Q: The target is the transcriptional regulator MntR from Caldisericota.

Target sequence: MQYTKSIEDYLEAIFVVREQKGYVRVKDIADLLNVKLPSVTEIIKKMQESGLIEHTPYGEIKLTEIGENVGRNVWQKHKALYEFLKDYLKVDDDTAFKEACLIEHSVSQDTIEKLKEFLKNLEEK

Starting nanobody: QLQLVESGGGLVQAGGSMRLSCAASRNILMYNVGWHRQAPGKQRELVAKILFPLIYYADSVKGRFTISRDNTKNTVYLQMNSLKVEDTAVYYCAAYDLLEDETYWGQGTQVTVSS

Co-folded model of the target and the binder:
């Protein structure tokens, strides 16, 4: 199942904030993504309706199993692409981060796995 | 294999300042990178961590310590100000990979704060 760039960015953000803080609130996402609270609230509602998150009565956002998998996969793509651009192609840090963020939504998980395996083989030779 | 090398430790008087460095063998932006410390007879404890742009500090160091990074040098810093004798410990750099559930550790650097 393929999700929009915006939904994927939000799931990645939730995944990262949870790692750092142990809990996730709408404000945390708004701050991290530099977007206004009403915009976050609107997208959170859609994501809940799609079964990607649960939004508790007390304002915490929790990933469902499906949302967890999507968020983790987006992070994986971001990391693999960033490392490739930065460490192998020697793209400057700011450009590598930005381009990885743009590319990650346009590549399949299979492509990323093949990229990771290719890079692993280069290091072993 | 990600390798981490700490430097900057040593002896300092209470109230003084010290900066620790953690140099990584490759890019660490997408890792949760932090400093932990272990005082004699105590368990290792988290001091600060950064998963860009999110930063965490333990309550005991908040306002006195600052974690930062220079991604062009693959280096994370811990600036320690207003040092207390209680800050005496071996300080370890750690990088956590959220995907592999793996933590890479440095060898540690001794920080000793004398009265």

A: All structures and binding effects here are computed predictions, so experiments could show something different.

Q: How does the nanobody fare with R26Y in CDR1 and I50L in CDR2?

A: It scores below the starting design, which remains the incumbent. The binder's Arg26 has no stable contact, and its Ile50 only grazes the target's Gln20. The variant cannot be placed reliably on the target, and those sparse contacts don't explain why.

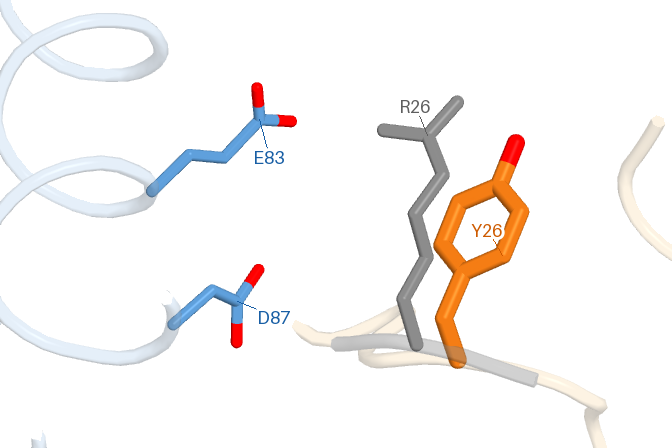
R26Y near the target's Glu83 and Asp87, with the old side chain gray, the new one orange and target residues blue. Here and below, any dashes link polar atoms that lie close in one sampled model; the text goes by what most predictions agree on, which may be fewer bonds.

Q: What about L54Y in CDR2?

A: That scores far below the incumbent. The binder's Leu54 rests against the target's Val17, Gln20 and Leu32, and its backbone hydrogen-bonds to Gln20. Tyrosine yields no dependable binding geometry. Its larger, polar-tipped ring may suit this mostly nonpolar patch less well than leucine does.

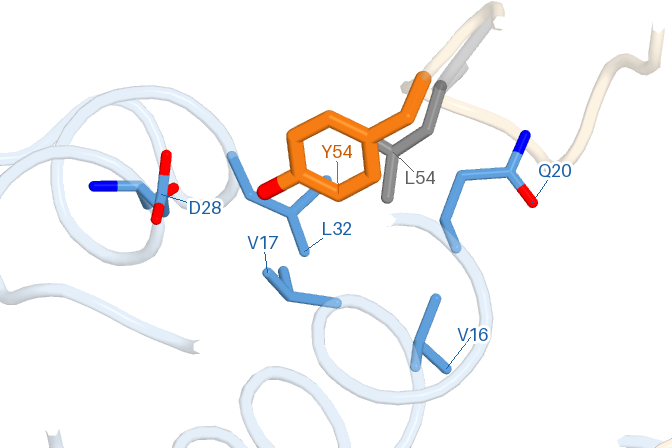
L54Y, overlaid on the earlier pose, with the target's Val17, Gln20 and Leu32.

Q: And Y31N in CDR1 together with L98N in CDR3?

A: The pair scores far below the incumbent. The binder's Tyr31 lies against the target's Lys79, while its Leu98 touches the target's Phe15 and Glu19 and uses its own backbone to hydrogen-bond to Arg72. The new pose is uncertain. Small, polar asparagines probably give up packing surface, though this design cannot apportion the loss.

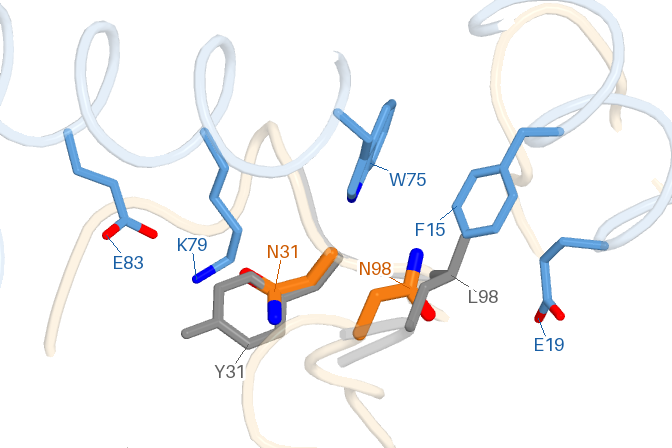
Y31N and L98N, overlaid on the earlier pose, with the target's Phe15, Glu19 and Lys79.

Q: What happens with R26E and L54I?

A: The design scores below the incumbent, with no reliable pose. One mutation reverses the charge at a binder position lacking a steady partner. The other moves a branch closer to the backbone, which could spoil the fit against the target's Val17 and Leu32. Either might be responsible.

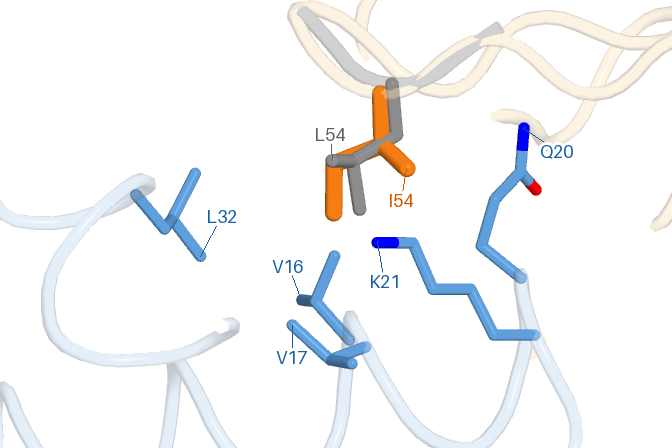
L54I beside the target's Val17, Gln20 and Leu32.

Q: How does K49S in CDR2 do?

A: It scores far below the incumbent. The binder's Lys49 leans on the target's Gln20 and hydrogen-bonds to it through the lysine backbone. Serine could in principle keep that bond, so the missing long side chain is a plausible cause, but the modelled complex is too uncertain to tell.

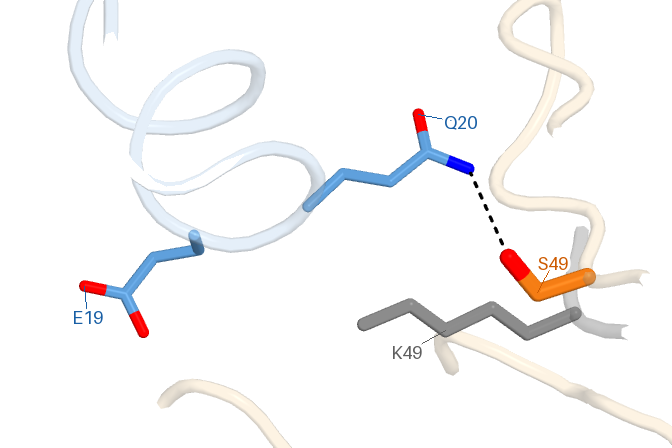
K49S beside the target's Glu19 and Gln20.

Q: And L51V, in the same loop?

A: Valine scores below the incumbent. The binder's Leu51 makes hydrophobic contact with the target's Val16 and Trp75. Valine is also nonpolar but a carbon shorter, so it may not reach both. There is no trustworthy pose to confirm this.

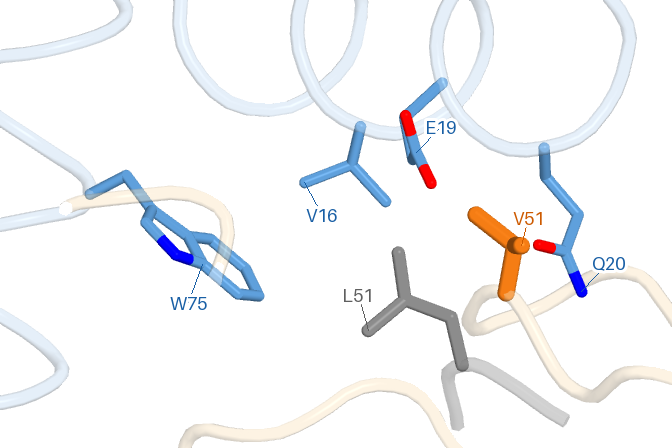
L51V, overlaid on the earlier pose, with the target's Val16 and Trp75.

Q: What comes of M30I in CDR1 with D97G in CDR3?

A: Together they score far below the incumbent. The binder's Met30 nestles among the target's Trp75, His78, Lys79 and Tyr82, and its Asp97 forms a salt bridge with that lysine. Glycine removes the charge, and isoleucine lacks methionine's flexible reach. Both could matter, and the variant's placement is unresolved.

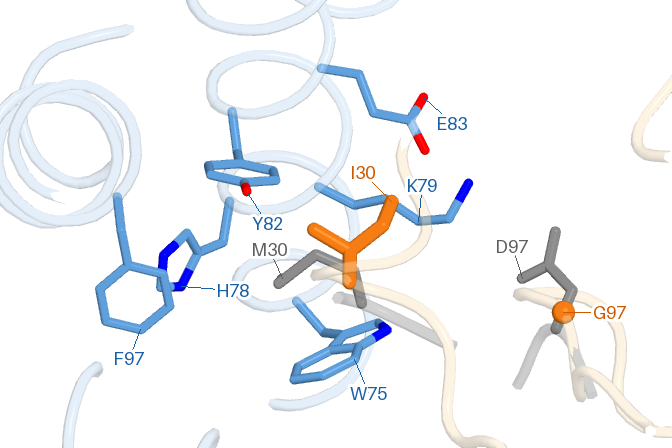
M30I and D97G, overlaid on the earlier pose, with the target's Trp75, His78, Lys79 and Tyr82.

Q: What does Y31N do alone?

A: It scores far below the incumbent even with the binder's Leu98 intact. An aromatic ring offers a broad face to the carbon chain of a lysine such as the target's Lys79, which asparagine cannot match. That is a likely explanation, although no clear pose emerges.

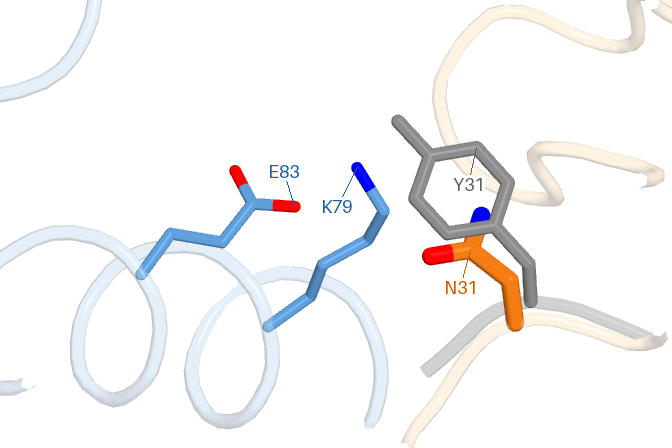
Y31N, overlaid on the earlier pose, with the target's Lys79 and Glu83.

Q: How about K49Q with L99E in CDR3?

A: This design scores below the incumbent. The binder's Lys49 lies along the target's Gln20, and its Leu99 along the target's Trp75 and Gln76. Glutamate would put a charge where leucine covers an aromatic ring, which may be costly. With two mutations and a doubtful pose, the cause stays open.

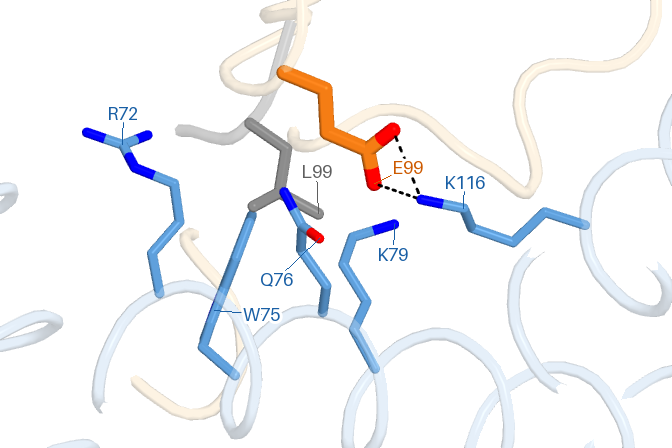
L99E near the target's Arg72, Trp75 and Gln76.

Q: What does P53V in CDR2 do?

A: It scores far above the incumbent and takes its place. The binder's Pro53 sits against the target's Leu32, whereas Val53 only brushes it. The gains appear elsewhere: the binder's Leu51 meets the target's Gln20, its Phe52 meets Trp75, and its framework Asn74 hydrogen-bonds to Lys86. Removing proline's backbone constraint may let the loop settle more favorably.

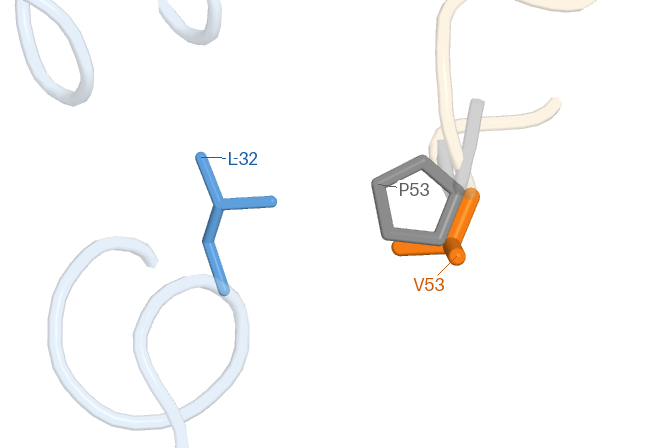
P53V beside the target's Leu32.

Q: With Val53 carried forward, how does E100W in CDR3 compare?

A: It scores below the new incumbent. Glutamate and tryptophan alike only skim the target's Lys116, so the large ring finds little to cover. Elsewhere, the binder's Asn27 trades the target's Asp87 for Tyr82, and its Phe52 reaches Leu32. These shifts don't clearly account for the drop.

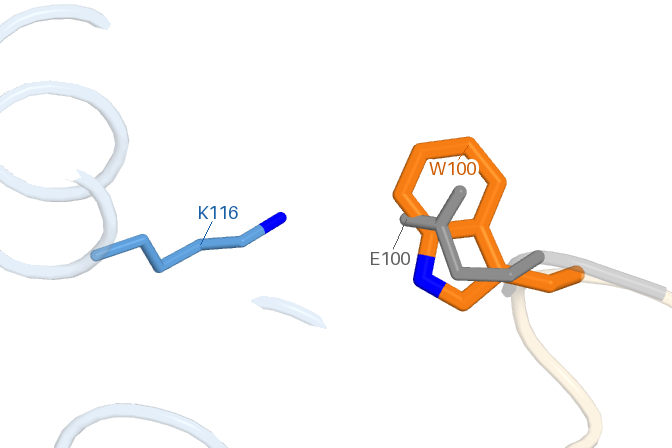
E100W near the target's Lys116.

Q: And N32S in CDR1?

A: Serine scores far above the incumbent and is kept alongside Val53. Both side chains hydrogen-bond to the target's Gln20, but serine does so in less space, perhaps letting its neighbors seat better. The binder's Arg26 gains a salt bridge to the target's Glu83, its Lys49 bonds to the backbone of Gln20, and its Asn27 moves from Asp87 to Tyr82.

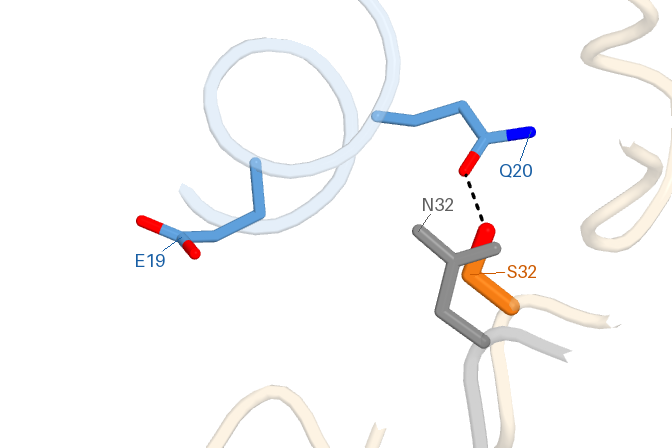
N32S beside the target's Glu19 and Gln20.

Q: What about N27D and S32Y, both in CDR1?

A: They score far below the incumbent, and no convincing complex is predicted. The binder's Asn27 and Ser32 hydrogen-bond to the target's Tyr82 and Gln20, respectively. Aspartate brings negative charge near the target's Asp87, while tyrosine may crowd the space serine fits. Neither effect is isolated.

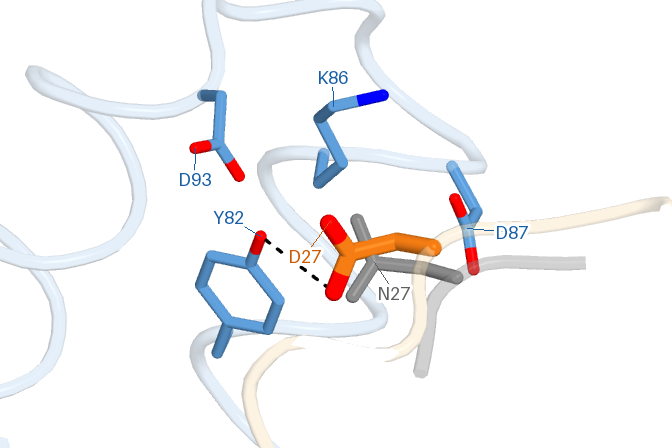
N27D near the target's Tyr82, Asp87 and Asp93.

Q: How does M30L fare?

A: It scores far below the incumbent. The binder's Leu30 keeps methionine's contacts with the target's Trp75, Lys79, Tyr82 and Phe97 but misses His78. Hydrogen bonds also vanish from the binder's Tyr31 to Lys79 and from its Asn71 to the target's Tyr82 and Asp93, though its Asn27 gains one to Asp93. This pocket seems to prefer an unbranched chain, consistent with the design containing M30I.

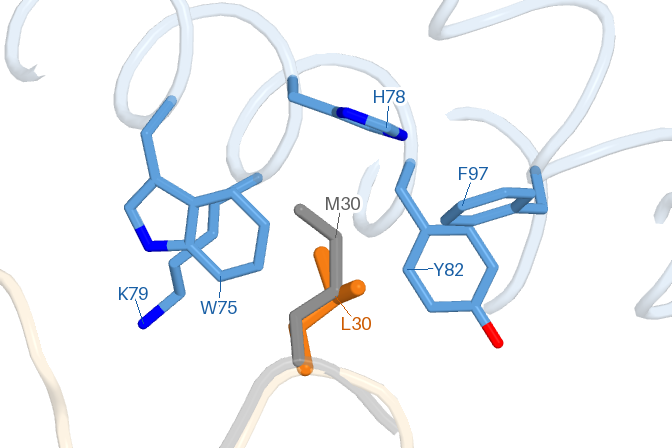
M30L among the target's Trp75, His78, Lys79, Tyr82 and Phe97.

Q: And K49A combined with L98F?

A: The combination scores far below the incumbent. Alanine cannot reproduce the side-chain hydrogen bond from the binder's Lys49 to the backbone of the target's Gln20. Phenylalanine may be too bulky where the binder's Leu98 fits among the target's Phe15, Val16, Glu19 and Trp75. Without a credible pose, both remain possibilities.

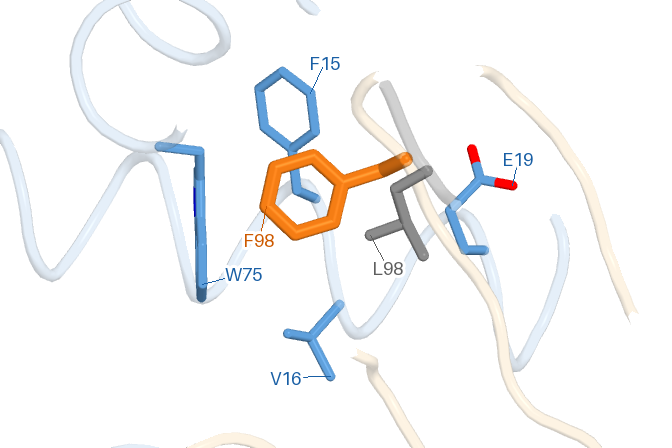
L98F among the target's Phe15, Val16, Glu19 and Trp75.

Q: What does L54Y do now that Val53 and Ser32 are present?

A: It scores below the incumbent. The binder's Tyr54 retains leucine's contacts, reaches the target's Lys21 and Asp28, and hydrogen-bonds to the latter's backbone. However, the binder's Val53 loses contact with the target's Leu32. The ring may displace its neighbor, and added contacts need not mean stronger predicted binding.

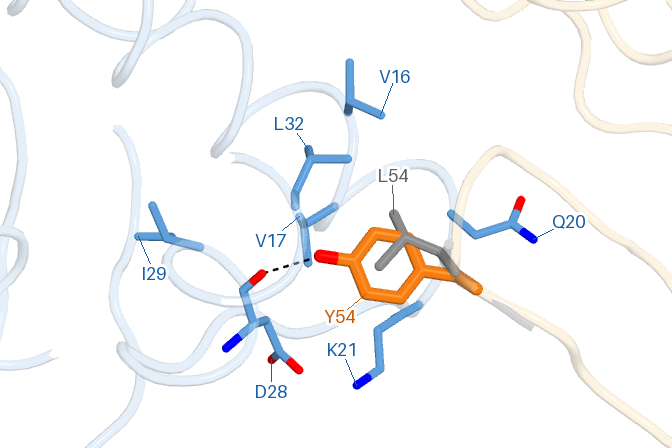
L54Y with the target's Val17, Gln20, Lys21, Asp28 and Leu32.

Q: How about N27S in CDR1 with Y56I in CDR2?

A: This pair scores above the incumbent, and both mutations are carried forward. The binder's Ser27 still touches the target's Tyr82, but hydrogen-bonds instead to Asp87 through both side chain and backbone. Its Ile56 rests on the target's Lys21, whereas tyrosine had no lasting contact. Either gain might outweigh the losses: the binder's Leu54 leaves the target's Leu32, and its Asn71 stops bonding to Tyr82 and Asp93.

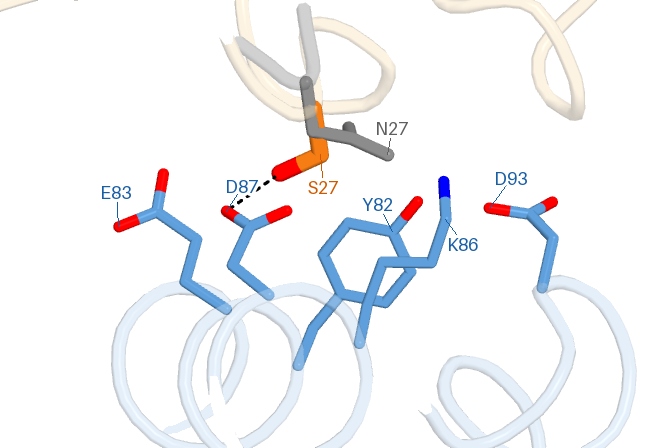
N27S near the target's Tyr82, Lys86 and Asp87.

Q: What happens with L99I?

A: It scores about level with the incumbent, so leucine stays. The binder's Ile99 holds on to the target's Trp75 and Gln76 and adds Phe15 and Arg72. Meanwhile its Leu54 regains the target's Leu32, and its Phe52 loses Val16. The site appears to accept either aliphatic shape.

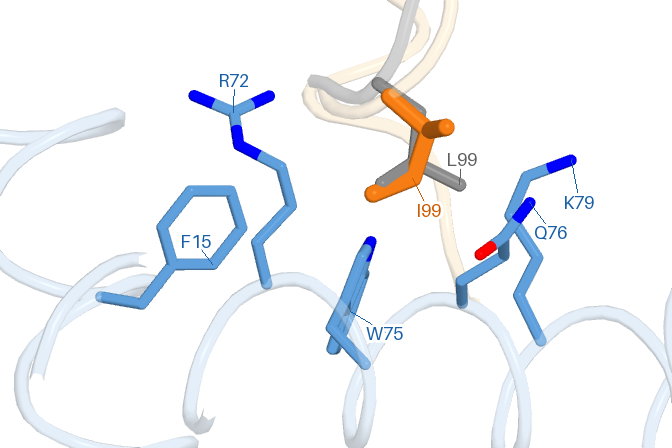
L99I with the target's Phe15, Arg72, Trp75 and Gln76.

Q: And S32Q together with L51T?

A: That design scores far below the incumbent. The binder's Gln32 touches the target's Gln20 without serine's hydrogen bond. Its Thr51 bonds to Gln20 but gives up leucine's packing there and on the target's Val16. The binder's Lys49 also loses Gln20, and its Val53 loses Asp31. New hydrogen bonds from its Arg26, Ser27 and Phe52 apparently fail to offset the disturbed packing, and neither mutation can be singled out.

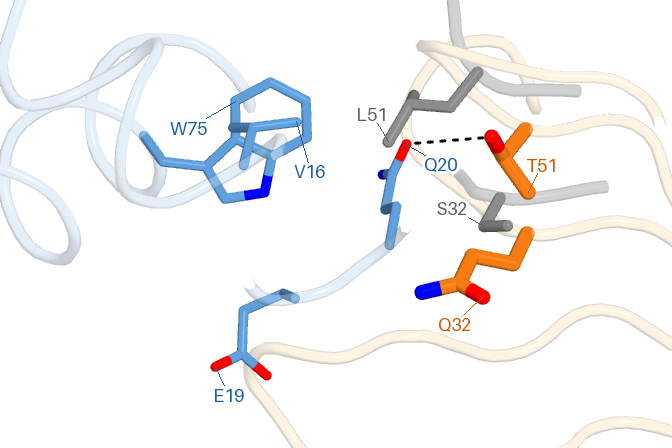
S32Q and L51T with the target's Val16, Glu19, Gln20 and Trp75.

Q: Which design is best overall?

A: The one carrying N27S, N32S, P53V and Y56I. It scores far above the start, and its interface is predicted with confidence.

Its sequence is: QLQLVESGGGLVQAGGSMRLSCAASRSILMYSVGWHRQAPGKQRELVAKILFVLIIYADSVKGRFTISRDNTKNTVYLQMNSLKVEDTAVYYCAAYDLLEDETYWGQGTQVTVSS

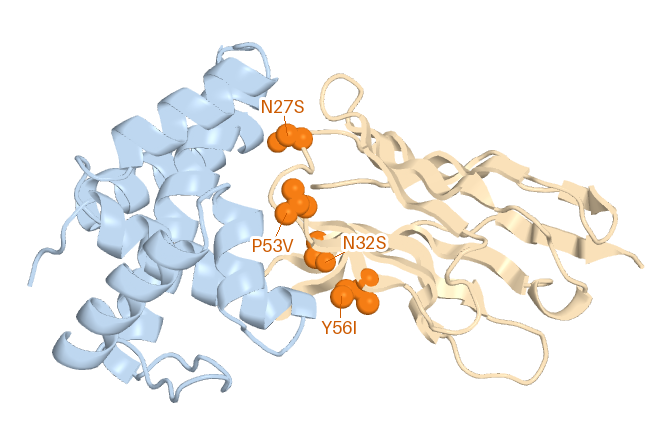
The whole final complex, with the target pale blue, the binder pale orange and the side chains changed from the start as orange spheres.

Q: What does this target want from a binder?

A: The predictions favor closely fitted hydrophobic side chains. In the binder's CDR1, that means flexible Met30 among the target's Trp75, His78, Lys79 and Tyr82, and aromatic Tyr31 against Lys79. In CDR2, Leu51, Phe52 and Leu54 cover the patch around the target's Val16, with valine preferred to proline at position 53. In CDR3, Leu98 and either leucine or isoleucine at 99 lie against the target's Trp75.

They also favor hydrogen bonds to the target's Gln20 from the binder's small Ser32, long Lys49 and Leu54 backbone. The binder's Ser27 and Ile56, facing the target's Asp87 and Lys21, are supported only as a pair.

On the binder, the predictions argue against branching at position 30, shrinking 31, 49 or 51, and placing large rings at 54 or 100. Bulk at 32 and replacements for Leu98 also look unfavorable, though that evidence comes from paired mutations.